Mutating an antibody Fv against a phage head-closure protein

The target is a head-closure protein from unclassified Caudoviricetes, or possibly one domain of it: MSRITAEYIQTYGNYYDNISIVPDAGVTVKVEAYTGTEWVEDSKSPMTESGTVFARNTTLRLTPTGGGAWVGDGQGGE

The starting Fv, with its heavy (H:) and light (L:) chains each numbered sequentially, is: VH: QVQLVQSGAEVKKPGASVKVSCKASGYTFTNYLIHWVRQAPGQGLEWMGYILIVAGITKYNEKFKGKATMTSDTSASTAYMELSSLRSDDTAVYYCARNNDFTHYLAYWGQGTTVTVSS VL: DIVMTQSPSTLSASVGDRVTITCKASQSVDISLAWYQQKPGKAPKLLISDASTLQSGVPSRFSGSGSGTEFTLTISSLQPDDFATYFCQQVYSYPFTFGQGTKLEIK

Co-folded model of the target and the binder:
Amino acid sequence: MSRITAEYIQTYGNYYDNISIVPDAGVTVKVEAYTGTEWVEDSKSPMTESGTVFARNTTLRLTPTGGGAWVGDGQGGE
Amino acid sequence: QVQLVQSGAEVKKPGASVKVSCKASGYTFTNYLIHWVRQAPGQGLEWMGYILIVAGITKYNEKFKGKATMTSDTSASTAYMELSSLRSDDTAVYYCARNNDFTHYLAYWGQGTTVTVSS
Amino acid sequence: DIVMTQSPSTLSASVGDRVTITCKASQSVDISLAWYQQKPGKAPKLLISDASTLQSGVPSRFSGSGSGTEFTLTISSLQPDDFATYFCQQVYSYPFTFGQGTKLEIK
Repeated sequence: MSRITAEYIQTYGNYYDNISIVPDAGVTVKVEAYTGTEWVEDSKSPMTESGTVFARNTTLRLTPTGGGAWVGDGQGGE
Repeated sequence: QVQLVQSGAEVKKPGASVKVSCKASGYTFTNYLIHWVRQAPGQGLEWMGYILIVAGITKYNEKFKGKATMTSDTSASTAYMELSSLRSDDTAVYYCARNNDFTHYLAYWGQGTTVTVSS
Repeated sequence: DIVMTQSPSTLSASVGDRVTITCKASQSVDISLAWYQQKPGKAPKLLISDASTLQSGVPSRFSGSGSGTEFTLTISSLQPDDFATYFCQQVYSYPFTFGQGTKLEIK
């Protein structure tokens, strides 16, 4: 897993089904998906507890507030 | 293997513009950011910004807004950076670089493009 | 902007020496810090991410430590290939800023 402390954007191809997000205590992570025209908040956002978000063929914007979070592959990719 | 190959050195007069290219290979171009970093002679590195290739969305260091314009051509797997209204203090080596998964750390770098601005 | 200050600016050392390069941030950057190596005429090479995570293919004589505002890069036994300029970079907040560099020279 890798640490994020600022807005982070990545496109996930067919390699990922999900990504894991682990906020530090007291941190929230806003999760947004790019639709091709706008950013839309994911149904699990804002995340304050560890969890996974769907990532296959998506572009996600992750924004931690109040500190940092850990991000990684939520499972094996293809 | 990931490879970023940049266009060749440029010599320009003040007031001109220059467009540096960065051709990517060895990975799915639309899955990553391309960052641009400059290095003036005898100076350190400066982060200029990045482009999210799939969407063409840019993030600029405020220092370079109005100076630099970052674009891409996904059909050519190529990112571009254009510098406008060149001045002598724009003389530098300009690098493109790709991030790693889940990070903003710059794991892969182009060879650099020297831009020289002289009267 | 977060100012990253490296010390020393130039370091002279001999093969086999243990060397330490310091990077100080003007405010906390958590562990969101990288170290790069750059040789003359070449692009920087990423050595360490997240303050202490050694990148694949980087010799184990390189190590990084620190968090918050103070970070160190250590080379445990200097080799001829290690004479280069070293940069730290924070990726904690925009804009992502580099230290001014530390030139490691042969004595």

Every structure and binding outcome described here is a computed prediction, not a measurement.

The first trial puts serine in place of H:Thr30 and phenylalanine in place of H:Leu33, both in CDR-H1. Neither original residue has identifiable contacts, because the starting Fv cannot be placed reliably on the target. This variant is predicted to be a weaker binder than the start, which remains the working design. Its placement is also uncertain, and the effects of the two mutations cannot be separated.

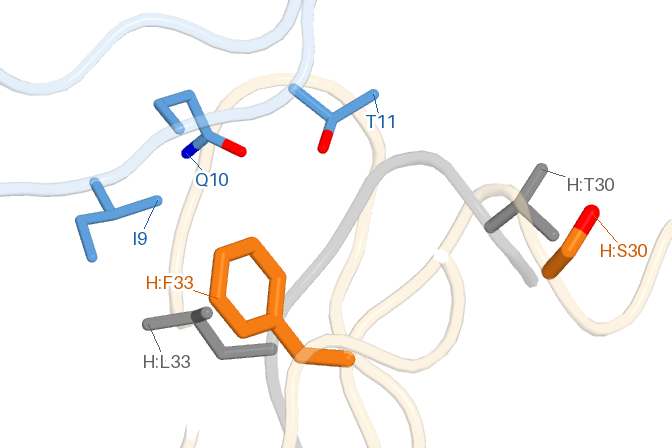
Serine in place of H:Thr30 and phenylalanine in place of H:Leu33, with old side chains gray, new ones orange, and the target's Ile9, Gln10 and Thr11 blue. Throughout, dashed lines are the polar contacts of just the one model drawn; some don't hold up in repeat predictions, and the text doesn't count them.

The second trial puts tryptophan in place of H:Phe102, a CDR-H3 residue with no defined partners. Under this mutation, predicted affinity goes down. No dependable binding geometry emerges to explain the cost of the larger ring.

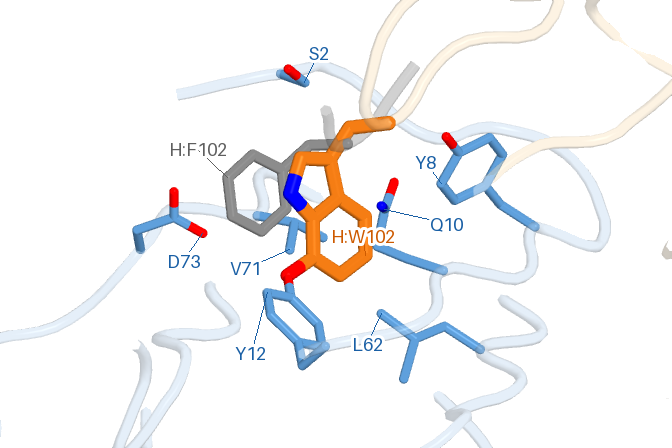
Tryptophan in place of H:Phe102, with target residues including Tyr8, Tyr12 and Val71.

The third trial combines lysine in place of H:Tyr50, in CDR-H2, with phenylalanine in place of H:Asn100, in CDR-H3. Their original contacts are likewise unknown. The prediction for the pair is worse binding. The complex stays unresolved, so neither the added charge nor the added ring can be singled out.

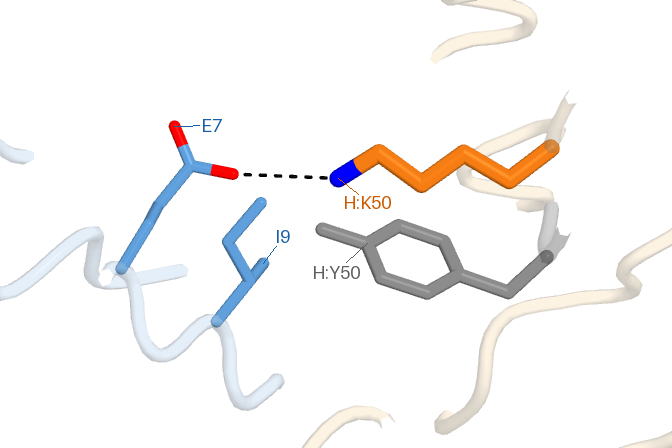
Lysine in place of H:Tyr50, with the target's Glu7 and Ile9.

The fourth trial puts aspartate in place of H:Ala55, a CDR-H2 residue without assigned contacts. The mutation makes modelled binding weaker. A small nonpolar side chain has become larger and charged, but the Fv's position is too uncertain to show why that matters.

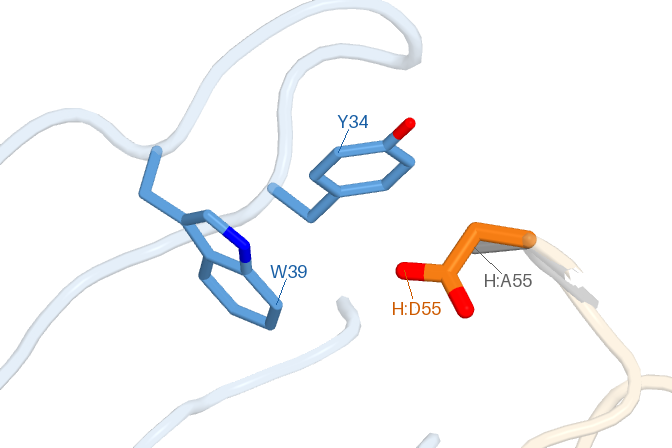
Aspartate in place of H:Ala55, with the target's Tyr34 and Trp39.

The fifth trial puts tyrosine in place of H:Thr30, still without known partners. Once tyrosine is in the sequence, affinity is expected to be higher, and this variant becomes the working design. H:Tyr30 only grazes the target's Thr11, a contact too slight to explain the gain by itself.

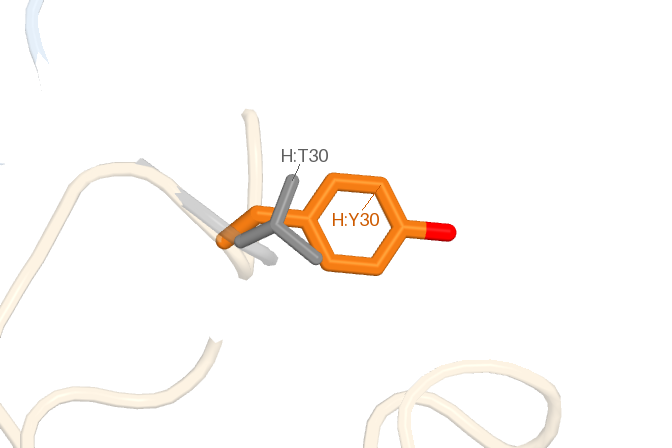
Tyrosine in place of H:Thr30, with no target residue near enough to draw.

The sixth trial puts glutamine in place of H:Asn99 and asparagine in place of H:His104, both in CDR-H3. H:Asn99 hydrogen-bonds to the target's Tyr8, while H:His104 rests against that tyrosine and hydrogen-bonds to the backbone of the target's Glu7. The double variant is predicted to be a much stronger binder, and both mutations are kept.

H:Asn104 preserves the backbone bond, and H:Gln99 lightly brushes the target's Tyr8 and Ile9. Elsewhere, H:Leu33 and H:Tyr50 close against the target's Ile9, and H:Tyr50 hydrogen-bonds to its Glu7, although H:Val54 leaves its Thr11. Together the mutations may let the heavy chain settle around the hydrophobic isoleucine, shielding it from water, but neither can be credited alone.

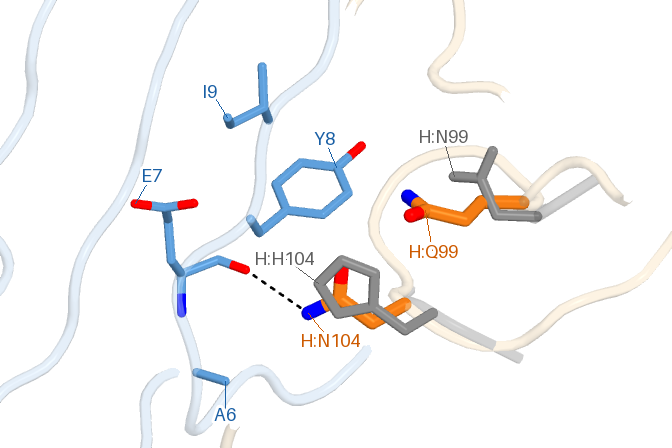
Glutamine in place of H:Asn99 and asparagine in place of H:His104, with the target's Ala6, Glu7, Tyr8 and Ile9.

The seventh trial puts serine in place of L:Tyr94, in CDR-L3. The tyrosine lies against the target's Ala6 and Glu7 and hydrogen-bonds to the latter's backbone. Under this mutation, computed affinity falls sharply, so tyrosine stays. L:Ser94 makes no lasting contact with the target. Serine retains a hydroxyl, but the ring is probably needed both to cover the surface and to bring that group within reach.

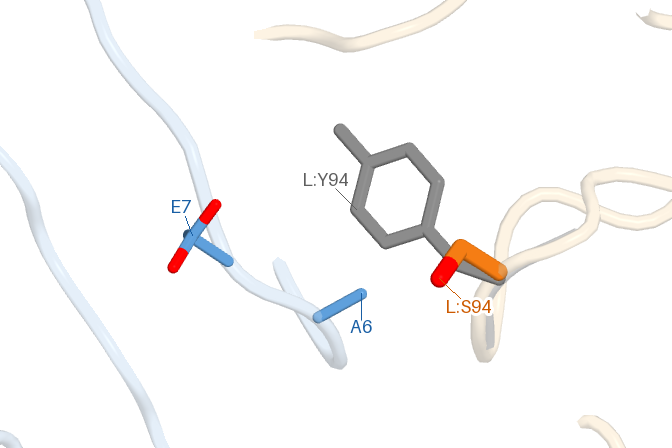
Serine in place of L:Tyr94, with the target's Ala6 and Glu7.

The eighth trial combines leucine in place of H:Phe102 with aspartate in place of L:Tyr94, the partner of the target's Ala6 and Glu7. H:Phe102 now nestles among the target's Tyr12, Tyr16, Ile19, Val71, Gly72 and Asp73, and its backbone hydrogen-bonds to the target's Tyr8 and Gln10. The prediction is far worse binding, and the pair is dropped. The Fv no longer has a reliable placement. Removing two well-engaged aromatic rings is the likely cause, though their shares are unknown.

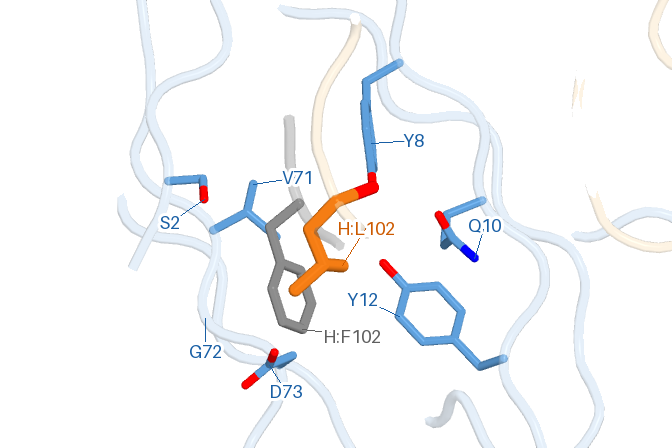
Leucine in place of H:Phe102, with target residues including Tyr12, Val71, Gly72 and Asp73.

The ninth trial puts isoleucine in place of H:Phe102 alone, within that same cluster of target residues. This makes predicted binding much weaker, and phenylalanine is retained. H:Ile102 touches the target's Ser2, Tyr8 and Val71, with its backbone bonding to that serine and tyrosine. Neighbouring H:Asp101 loses its hold on the target's Gln10 and Tyr16. Hydrophobicity alone seems insufficient, since a short branched chain cannot span the same surface as a flat ring. The earlier tryptophan result, though from an unresolved complex, suggests that ring size matters too.

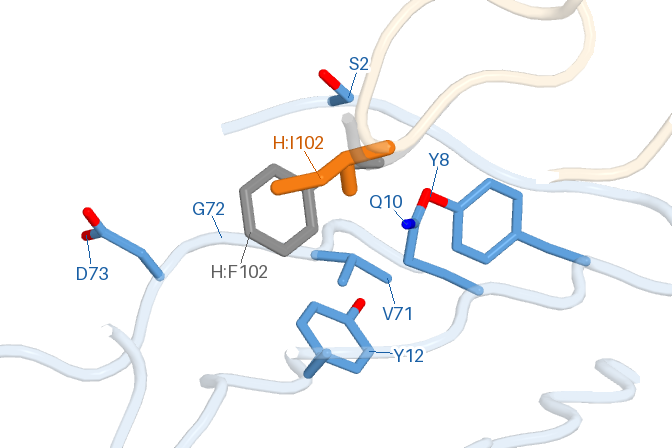
Isoleucine in place of H:Phe102, with target residues including Ser2, Tyr8, Tyr12 and Val71.

The tenth trial puts arginine in place of H:Asp101, a CDR-H3 residue that hydrogen-bonds to the target's Gln10 and Tyr16 and leans on that tyrosine. With arginine in the sequence, affinity is expected to be about unchanged, and the working design stands. H:Arg101 forms salt bridges with the target's Asp17 and Asp73, bonds to the backbone of its Gly77 and Glu78, and lies along that glutamate. The backbone bond to the target's Gln10 passes from H:Phe102 to H:Asn31, and H:Phe102 loses contact with the target's Tyr16. Lost packing, and the cost of desolvating and ordering a long charged chain, may cancel the gains.

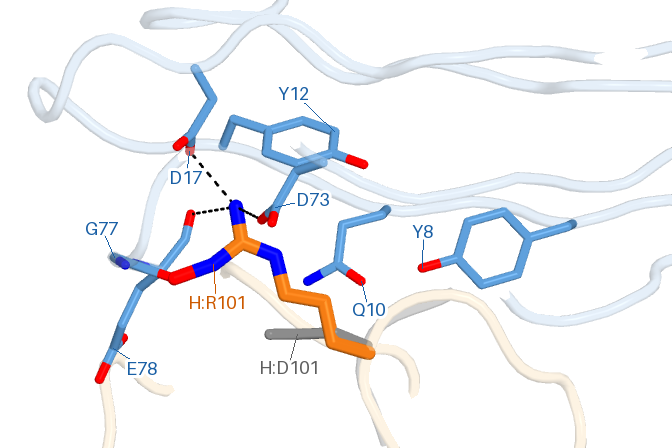
Arginine in place of H:Asp101, with target residues including Asp17, Asp73, Gly77 and Glu78.

The eleventh trial puts valine in place of H:Ala55, which now sits against the target's Tyr34. The valine variant is predicted to be a weaker binder and is set aside. H:Val55 still meets the tyrosine, but H:Val54 parts from the target's Thr59. Extra bulk may displace the loop, which would also fit the earlier result with aspartate.

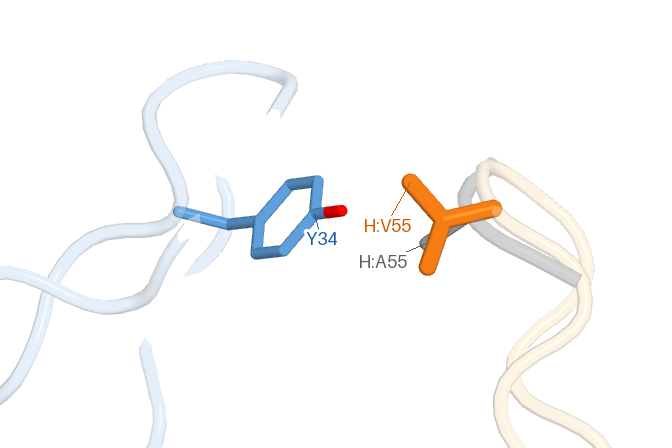
Valine in place of H:Ala55, with the target's Tyr34.

The twelfth trial puts isoleucine in place of H:Asp101, the hydrogen-bonding partner of the target's Gln10 and Tyr16. Under this mutation, predicted affinity goes up, and isoleucine joins the working design. H:Ile101 fits against the target's Gln10, Tyr12 and Tyr16. H:Gln99 gains a hydrogen bond to the backbone of the target's Ile9, and H:Asn31 again takes over from H:Phe102 in bonding to the target's Gln10. This tyrosine-lined patch appears to suit a nonpolar side chain better than either charged one, probably because it is cheaper to withdraw from water.

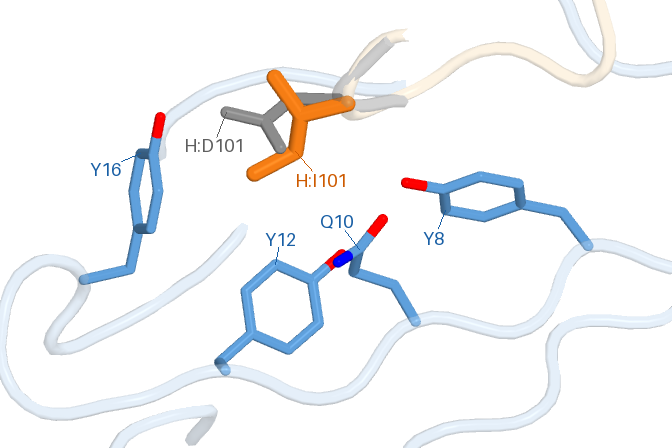
Isoleucine in place of H:Asp101, with the target's Tyr8, Gln10, Tyr12 and Tyr16.

The thirteenth trial puts glycine in place of L:Asp50, a CDR-L2 residue that hydrogen-bonds to the backbone of the target's Arg3. The mutation makes little difference to modelled binding and is not adopted. L:Gly50 has no persistent target contact. The aspartate's bond may be worth little more than the bonds to water it replaces.

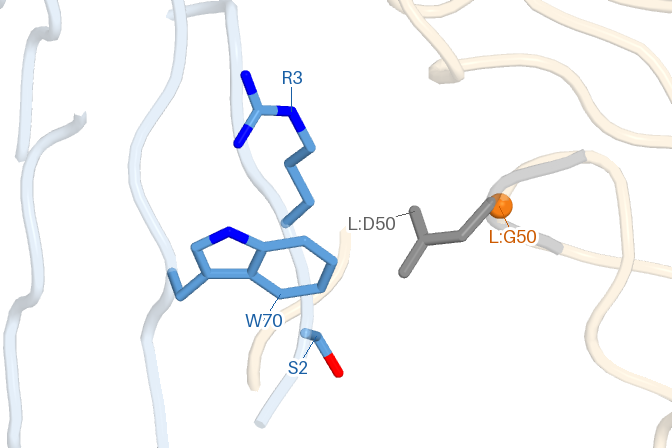
Glycine in place of L:Asp50, with the target's Ser2, Arg3 and Trp70.

The fourteenth trial puts asparagine in place of H:Tyr30, which by now rests against the target's Thr11. The prediction is about equal binding, and tyrosine remains. H:Asn30 only skims the threonine. Although tyrosine improved on the starting residue, its ring seems dispensable in this more developed interface.

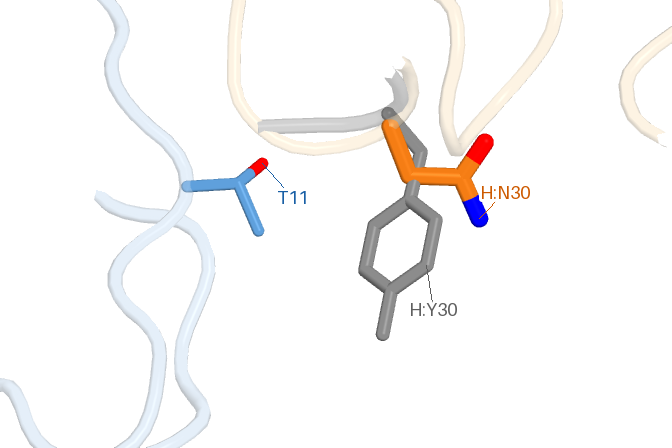
Asparagine in place of H:Tyr30, with the target's Thr11.

The fifteenth trial combines proline in place of H:Thr103, in CDR-H3, with phenylalanine in place of L:Val91, in CDR-L3. The threonine makes glancing contact with the target's Ser2 and Tyr8, and the valine with its Thr5 and Ala6. Once both mutations are present, affinity is expected to be lower, and neither is kept.

H:Pro103 presses against the target's Ser2, Ile4 and Tyr8, and the backbone of L:Phe91 bonds to the target's Thr5. CDR-H3 also gains hydrogen bonds to the target's Ser2, Tyr8 and Gln10. However, H:Tyr30, H:Tyr50 and H:Ile57 lose their packing against the target's Thr11, Ile9 and Tyr34, respectively. The pair may shift the Fv, sacrificing packing that is worth more than the new contacts.

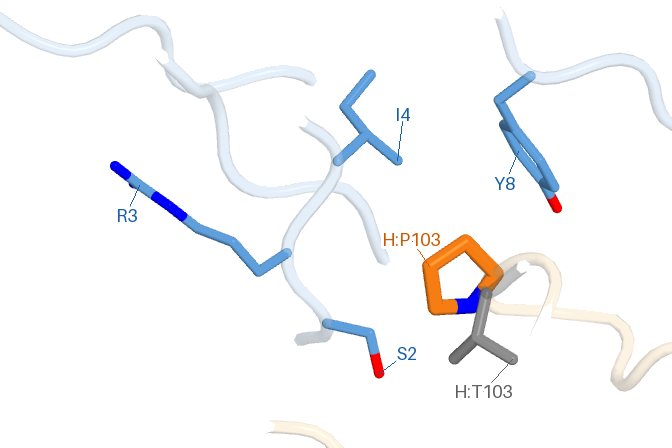
Proline in place of H:Thr103, with the target's Ser2, Arg3, Ile4 and Tyr8.

The best design overall comes from the twelfth trial and carries H:Tyr30, H:Gln99, H:Ile101 and H:Asn104. It is predicted to bind far better than the start, through a confidently modelled interface. Its sequence is: VH: QVQLVQSGAEVKKPGASVKVSCKASGYTFYNYLIHWVRQAPGQGLEWMGYILIVAGITKYNEKFKGKATMTSDTSASTAYMELSSLRSDDTAVYYCARQNIFTNYLAYWGQGTTVTVSS VL: DIVMTQSPSTLSASVGDRVTITCKASQSVDISLAWYQQKPGKAPKLLISDASTLQSGVPSRFSGSGSGTEFTLTISSLQPDDFATYFCQQVYSYPFTFGQGTKLEIK

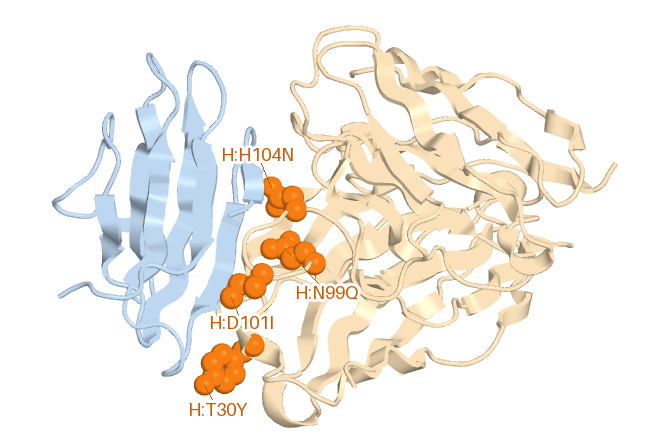
The whole final complex, with the target pale blue, the binder pale orange and side chains that differ from the start as orange spheres.

The predictions favor a binder that follows the target from Arg3 to Tyr12, combining backbone hydrogen bonds with close nonpolar packing. The best-supported anchors are aromatic: H:Phe102 in the patch around the target's Tyr12, Tyr16, Ile19 and Val71, and L:Tyr94 over its Ala6 and Glu7. Beside the phenylalanine, nonpolar H:Ile101 is preferred to aspartate or arginine. The neutral amides H:Gln99 and H:Asn104, favored as a pair, bond to the target's backbone.

In the model, H:Leu33, H:Tyr50 and H:Leu52 surround the target's Ile9, while aliphatic CDR-H2 residues cover its Tyr34, Trp39 and Thr59, with H:Ala55 best left small. H:Asn31 holds the target's Gln10 and Thr11, and CDR-L1 meets its Arg3 and Thr5, although no trial tests these directly. H:Tyr30 and L:Asp50 appear more tolerant of change. The predictions argue against replacing either aromatic anchor, enlarging H:Ala55, or assuming that added salt bridges and hydrogen bonds improve binding when existing packing is lost.